Designing a minibinder against Variovorax FliT

How does a small protein grip a helical surface where oily side chains lie among charged ones? It has to cover the nonpolar patches without stranding nearby charges away from water. That was the problem posed by the flagellar protein FliT from Variovorax. All structures and binding effects described here were inferred by computation, and none was measured.

The target sequence was: MNEEDEMARGSEVLHCYSRLAQYASSMAALAVARDWGRLPELELNCAVMIERLKGLPAPETLPEQLRDEARVLIQRIRADQETVVQLVRPQLQSLLSNMGTLNAQKNLSDAYGGTH

The starting minibinder, 70 residues long, was: SDEEEEREEGLDLYFRILALRAAFRSKGGKPDLSERIEKYEKEAIKILSKESESPEEKEKEIEKILLKAL

Structure prediction before any mutation:
Amino acid sequence: MNEEDEMARGSEVLHCYSRLAQYASSMAALAVARDWGRLPELELNCAVMIERLKGLPAPETLPEQLRDEARVLIQRIRADQETVVQLVRPQLQSLLSNMGTLNAQKNLSDAYGGTH
Amino acid sequence: SDEEEEREEGLDLYFRILALRAAFRSKGGKPDLSERIEKYEKEAIKILSKESESPEEKEKEIEKILLKAL
């Protein structure tokens, strides 16, 4: 592997982290907006980027400047992932806590599900 | 019913988000973290489908699984 290939792979690492940061930020925004139906597509986009990162150098092996940039992006991704988890979990808990009363509440909640 | 499907979809979404977080945090591709989360999801779905337990018992058991996966 020559120096040009190493620089190109380092640049691709930063590109993948930048896309992940964009997707994670979008997922956090969707969770804040309670737009749960659009989260699965963004999760798949993130999974594609993580798969690409598996074939690339670890951020610790990059030149210092690129390593510092990756570290910032990784911190942002982690924060946004935690936001998504924290917002989705109480929605799931609400769905679970209504198991015994949903028949009585069905008419009030029909606006959520739509018709299908 | 639609409510049961919504709960299953919510569990699936939540566990997919947890698996994504685990995969991102894995250094060197350690898939046992993702495998453990998949196991937790299957366990939670199985509890959700039990006919012999009250809704309150199911909620309590599933909450324990959510804490383990977190």

The binder's first helix made most of the starting interface, meeting target residues from Tyr17 and Ile50 at one end to Leu95 and Met99 at the other. Its third helix lay against the target stretch from Leu92 to Gly100. Each variant was made from the best design so far and compared with it, and every mutation was in the binder.

1. Leu20Met greatly reduced predicted binding. The leucine had rested on target Cys46 and Ile50, whereas methionine left Ile50 and reached target Met27, Glu43 and Gln81. The binder shifted, and its Arg16 lost a salt bridge to target Glu43. That rearrangement may have mattered more than the methionine's own contacts. Leucine stayed.

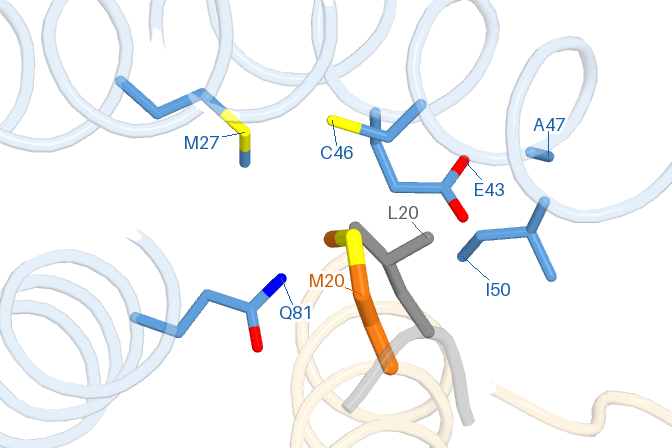
Leu20Met, with the old side chain in gray, the new one in orange, and target residues including Met27, Glu43, Cys46 and Ile50 in blue. The close-ups each come from a single predicted structure, whose polar contacts are dashed; the description keeps to bonds found in a majority of the models.

2. Leu33Tyr, in the loop after the first helix, was computed to be strongly unfavorable. Leucine had made no lasting contact, and tyrosine only grazed target Ile50 and Lys54. Neighboring loop residues gained contacts, but the binder moved and its Phe24 left target Gln81, suggesting that the larger ring was awkward to accommodate. The variant was dropped.

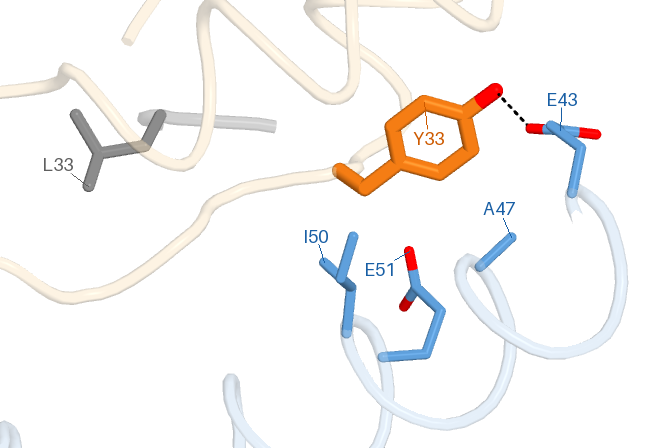
Leu33Tyr near target Ala47, Ile50 and Glu51, with the old binder superimposed on the new pose.

3. With Phe24Met, predicted binding was much weaker. The ring had sat among target Tyr17, Leu20, Ile50, Ile74, Ile77, Arg78 and Gln81, and with methionine the binder could not be placed reliably. A slimmer, flexible chain probably could not fill this largely nonpolar pocket, and phenylalanine remained.

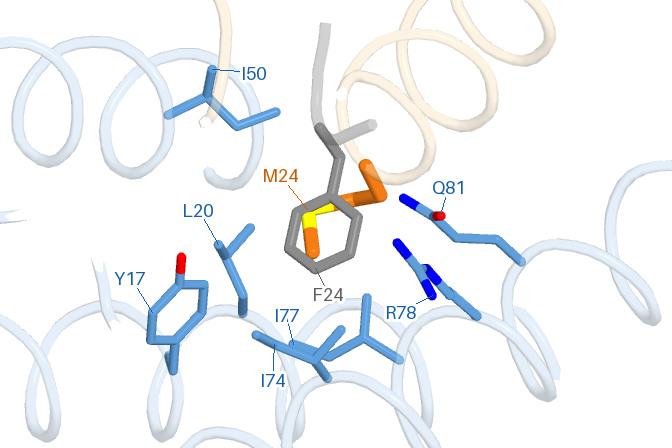
Phe24Met among target residues including Tyr17, Leu20, Ile50 and Ile77.

4. Ile62Met, in the third helix, was predicted to diminish binding sharply. Isoleucine had leaned on target Leu96, but the variant gave no dependable arrangement of the complex and was discarded. Both residues are hydrophobic, so the branched shape may have been what counted.

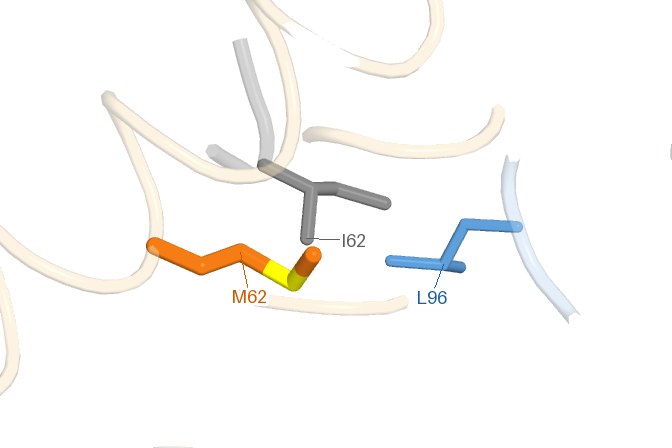
Ile62Met beside target Leu96, with the variant superimposed on the earlier pose.

5. Tyr14Phe, Lys30Pro and Glu59Lys together greatly reduced predicted binding. Binder Tyr14 had touched target Val88, Arg89 and Leu92, and binder Glu59 had touched target Leu96 and Ser97, while the loop lysine had no regular partner. The new placement was uncertain, no single mutation could be blamed, and none was kept.

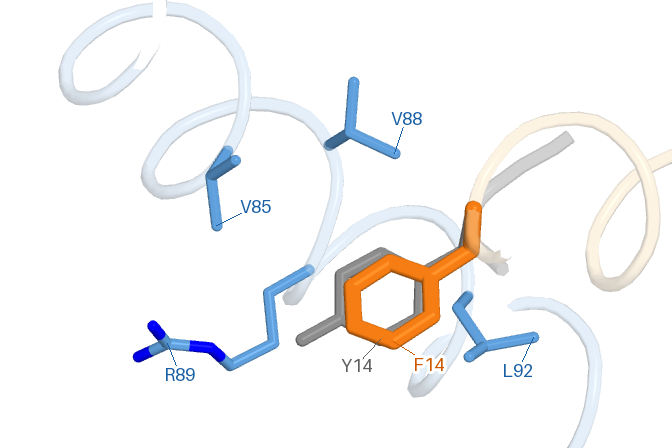
Tyr14Phe with target Val85, Val88, Arg89 and Leu92.

6. Glu41Lys, in the second helix, greatly improved predicted binding. Neither side chain made a sustained contact with FliT. Elsewhere, binder Lys30 gained hydrogen bonds to the backbone of target Leu53 and Lys54, and binder Phe24 exchanged packing against target Ile74 and Arg78 for a backbone hydrogen bond with Arg78. The charge reversal may have acted through the binder's fold or overall electrostatics, but the contacts did not establish how. This became the best design so far.

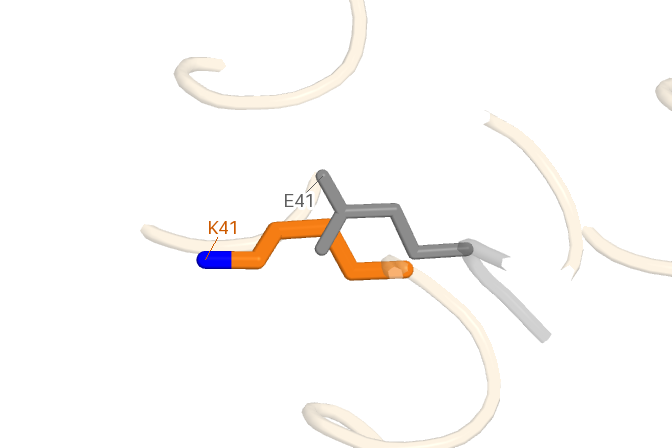
Glu41Lys, with no target residue near enough to be drawn.

7. Leu20Phe made predicted binding much weaker. In the Lys41 design, leucine lay against target Met27, Glu43, Cys46 and Gln81. Phenylalanine left the first two and reached target Leu20, Ile50 and Ile77, which already surrounded binder Phe24. The two rings may have competed for one pocket, and the mutation was set aside.

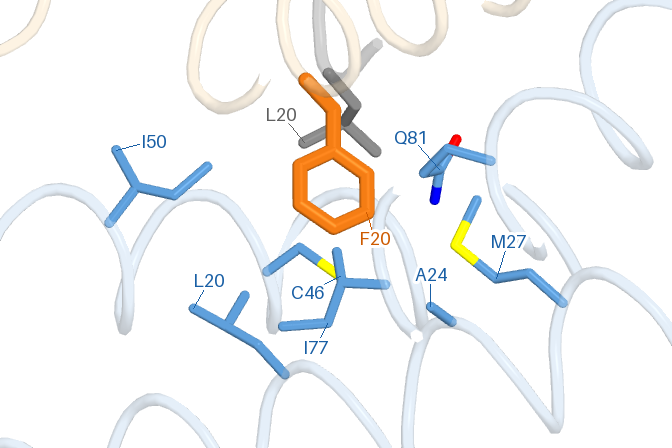
Leu20Phe among target residues including Leu20, Met27, Cys46, Ile50 and Ile77.

8. Leu13Phe was computed to be unfavorable. The ring kept leucine's contacts with target Leu39 and Pro40 and added Val88 and Tyr112. However, binder Glu6, Arg16 and Ile17 lost their packing against target Leu95, Pro40 and Val88, respectively. Extra bulk apparently came at the expense of the rest of the helix, so leucine stayed.

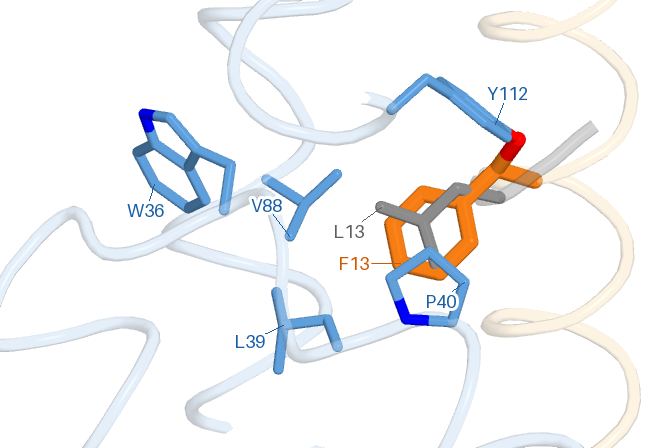
Leu13Phe with target Trp36, Leu39, Pro40, Val88 and Tyr112.

9. The combination of Leu11Val, Tyr14Arg and Glu51Val was predicted to diminish binding severely. Binder Leu11 and Tyr14 had both covered target Leu92, with the tyrosine also spanning Val85, Val88 and Arg89, while the loop glutamate had no stable contact. No trustworthy pose emerged, and the variant was rejected. Arginine plausibly suited neither the oily patch nor target Arg89, though its effect was not isolated.

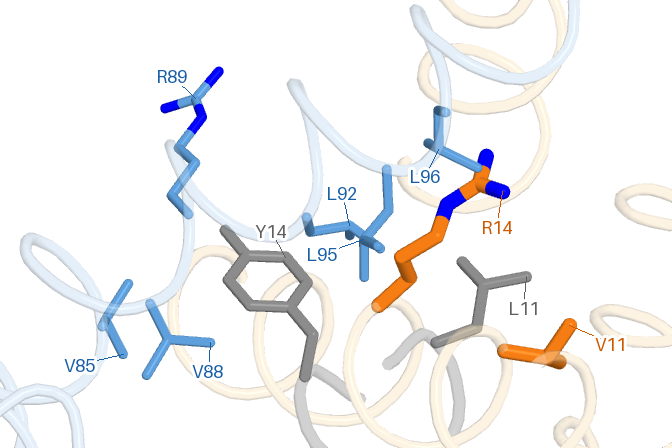
Tyr14Arg and Leu11Val near target Val88, Arg89 and Leu92, with the variant superimposed on the earlier pose.

10. Tyr14Leu, Ile17Ser and Leu20Met left predicted binding essentially unchanged. The new leucine still covered target Val88, Arg89 and Leu92, and methionine retained target Glu43, Cys46 and Gln81. Serine only brushed the target valines 84, 85 and 88 that isoleucine had covered, while binder Leu13 moved to target Trp36 and Val88. Gains and losses may have balanced. Methionine, costly in the starting design, was tolerated in this setting, but the variant was not adopted.

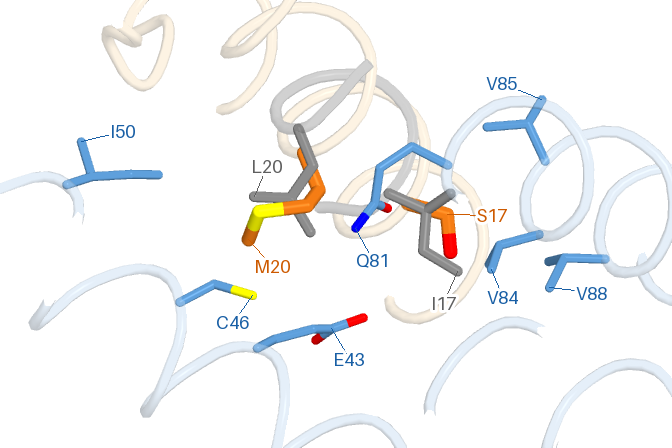
Leu20Met and Ile17Ser with target residues including Glu43, Cys46, Gln81 and Val84.

11. After Leu13Tyr, predicted binding was far weaker. Tyrosine met target Leu39 and Pro40 as leucine had, but binder Tyr14 lost target Val85 and Val88, and binder Arg7 lost its hydrogen bond to the backbone of target Leu95. Again a ring here seemed to disturb the helix's other contacts, perhaps with an added cost for the hydroxyl. Leucine was retained.

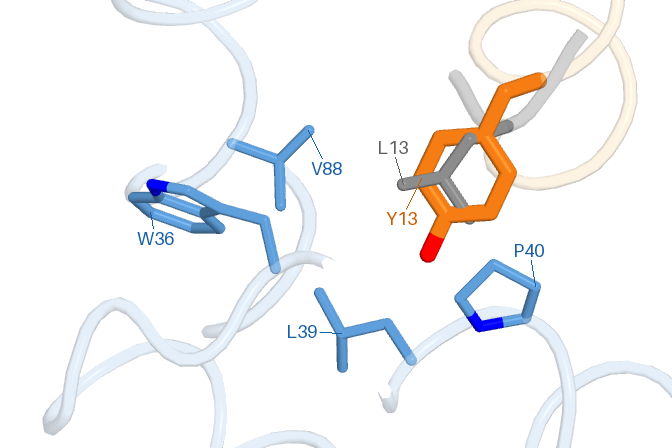
Leu13Tyr beside target Trp36, Leu39, Pro40 and Val88.

12. Together, Tyr14Glu, Glu53Lys and Leu66Arg were computed to be highly unfavorable. Of tyrosine's partners, glutamate kept only target Arg89. The new arginine gave up leucine's contact with target Leu92, and binder position 53 engaged the target in neither form. The binder shifted, plausibly because charges had replaced the cover over a hydrophobic patch. All three mutations were discarded.

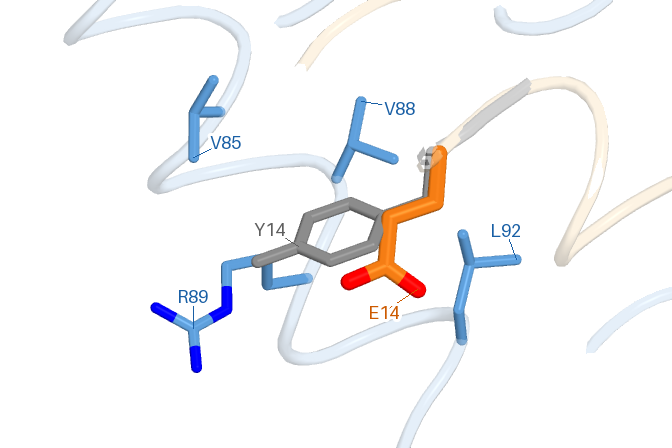
Tyr14Glu facing target Val85, Val88, Arg89 and Leu92.

13. Gly29Phe reduced predicted binding by a wide margin. The loop glycine had only skimmed the target, whereas phenylalanine lay against target Pro59, Arg71 and Ile74 and made a backbone hydrogen bond with Tyr17. Farther away, binder Glu6 lost its packing and Arg7 its hydrogen bond at target Leu95. Glycine, which stayed, may have allowed a turn that kept the first helix seated.

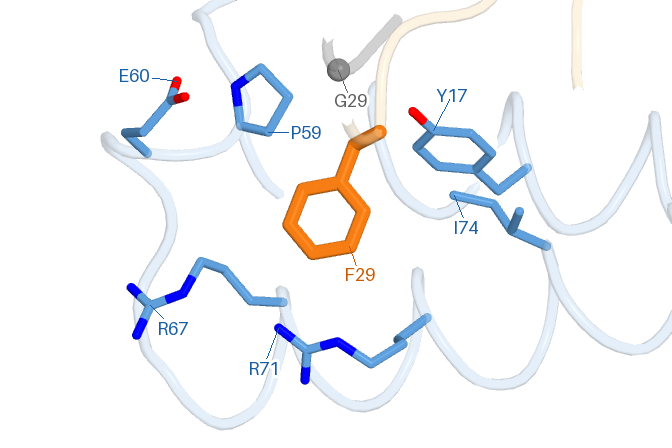
Gly29Phe with target residues including Tyr17, Pro59, Arg71 and Ile74.

14. Glu56Phe, in the third helix, was predicted to diminish binding greatly. Neither residue had a consistent target partner, so local contacts did not explain the result. Elsewhere, binder Arg7 came away from target Leu95, and binder Arg21 approached the like charge of target Arg89. Glutamate was kept.

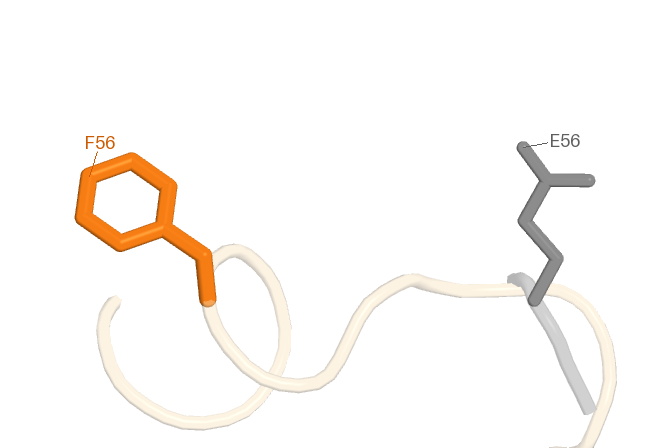
Glu56Phe, with the old binder superimposed on the new pose and no target residue near enough to be drawn.

15. Glu9Lys, Gly10Leu and Tyr14Phe were together predicted to boost binding. Where glycine had scarcely reached target Leu92 and Leu95, leucine nestled against both, along with Val88 and Gln91. Phenylalanine kept all of tyrosine's partners, and binder position 9 remained without a firm contact. Filling the gap beside the glycine was the likeliest explanation, although no variant tested it alone. All three mutations joined Lys41 in the best design so far.

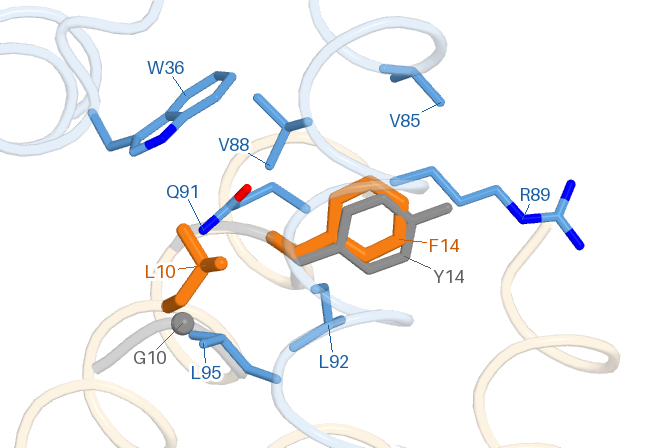
Tyr14Phe and Gly10Leu with target residues including Val88, Gln91, Leu92 and Leu95.

16. Arg21Gln left predicted binding much weaker. Glutamine preserved the contact with target Val85 but lost arginine's salt bridge to target Glu82. This suggested that the positive charge mattered and that a neutral amide was no substitute. Arginine stayed.

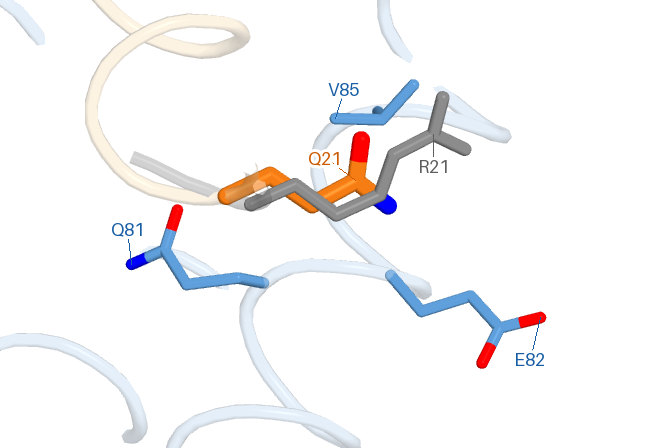
Arg21Gln beside target Gln81, Glu82 and Val85.

17. Arg7Asn reduced predicted binding. Arginine had stretched across target Leu95, Leu96 and Met99 and hydrogen-bonded to the Leu95 backbone, while asparagine kept only the packing against Leu95. The shorter side chain probably lacked the reach to do both jobs, and it was not carried forward.

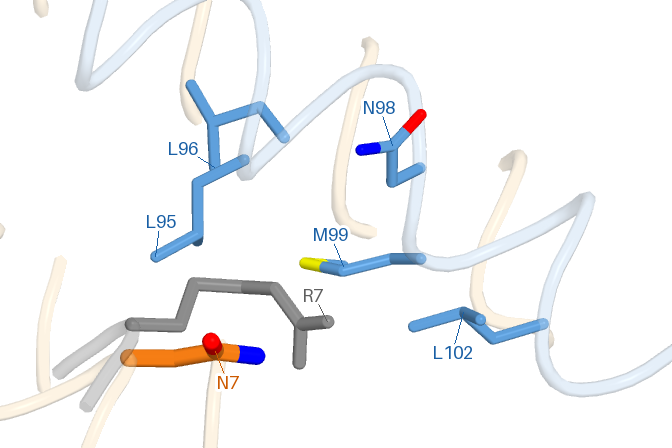
Arg7Asn with target residues including Leu95, Leu96 and Met99.

18. With Leu10Phe, Leu13Val and Glu59Gln, predicted binding was about the same. Phenylalanine added target Trp36 to leucine's partners, and valine still met target Leu39 and Pro40. Glutamine stayed against target Leu96 and Ser97 but lost the hydrogen bond to the serine. Small effects may have cancelled, and the best design so far stood.

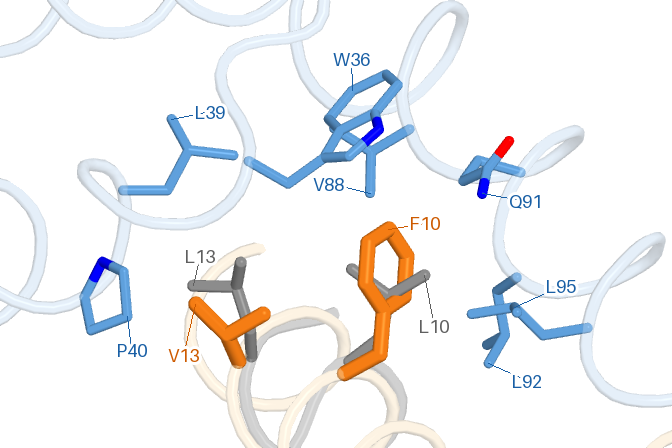
Leu10Phe and Leu13Val with target residues including Trp36, Leu39, Pro40 and Leu92.

19. Phe14Tyr, Arg16Gly and Lys30Ala were computed to be very unfavorable as a set. Tyrosine gained a hydrogen bond to target Arg89 but left Val85. Glycine lost arginine's salt bridge to target Glu43 and hydrogen bond to the Pro40 backbone, and alanine lost lysine's hydrogen bonds to the backbone of target Leu53, Lys54 and Leu56. Removing these polar anchors probably did the damage, though their shares could not be separated. The variant was dropped.

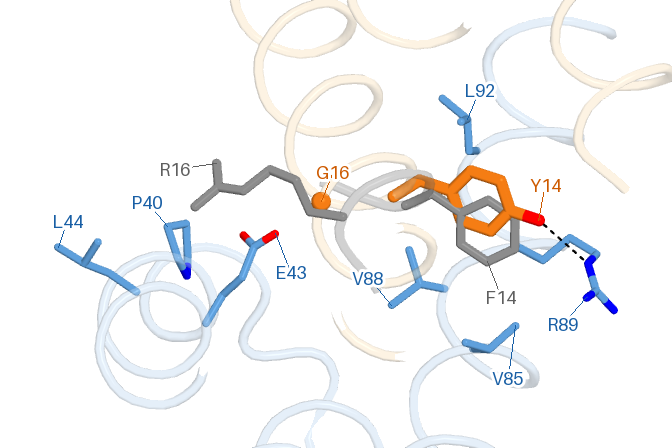
Phe14Tyr and Arg16Gly with target residues including Pro40, Glu43, Val88 and Arg89.

The best design overall was variant 15, which carried Glu9Lys, Gly10Leu, Tyr14Phe and Glu41Lys. Its predicted binding was much stronger than that of the starting design, and its interface was modelled with confidence.

Its sequence was: SDEEEEREKLLDLFFRILALRAAFRSKGGKPDLSERIEKYKKEAIKILSKESESPEEKEKEIEKILLKAL

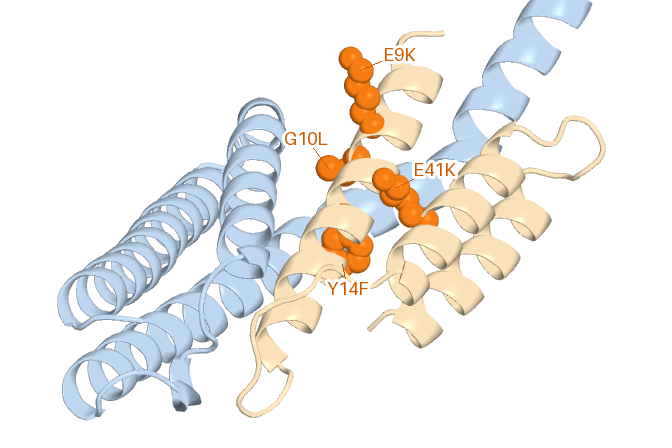
The whole final complex, with the target in pale blue, the binder in pale orange, and side chains that differ from the start as orange spheres.

So what did FliT want from a binder? The predictions favored a hydrophobic face along the binder's first helix, with each side chain sized to its place. That meant phenylalanine at 24, leucine or phenylalanine at 10, and an uncharged, largely nonpolar residue at 14. Leucine served at 13 and 20, where valine and methionine, respectively, were tolerated in combinations. On the binder's third helix, Ile62 and Leu66 covered target Leu96 and Leu92.

Around that face, the predictions favored long, positive side chains: binder Arg16 and Arg21 paired with target Glu43 and Glu82, while binder Arg7 and Lys30 reached the target backbone. Away from the interface, they preferred lysine to glutamate at binder position 41. They disfavored aromatic rings at binder positions 13, 20, 29, 33 and 56, combinations that put charge on the hydrophobic patch, and shortening of the polar anchors. Added bulk looked promising only where it filled a gap and left the rest of the interface largely in place.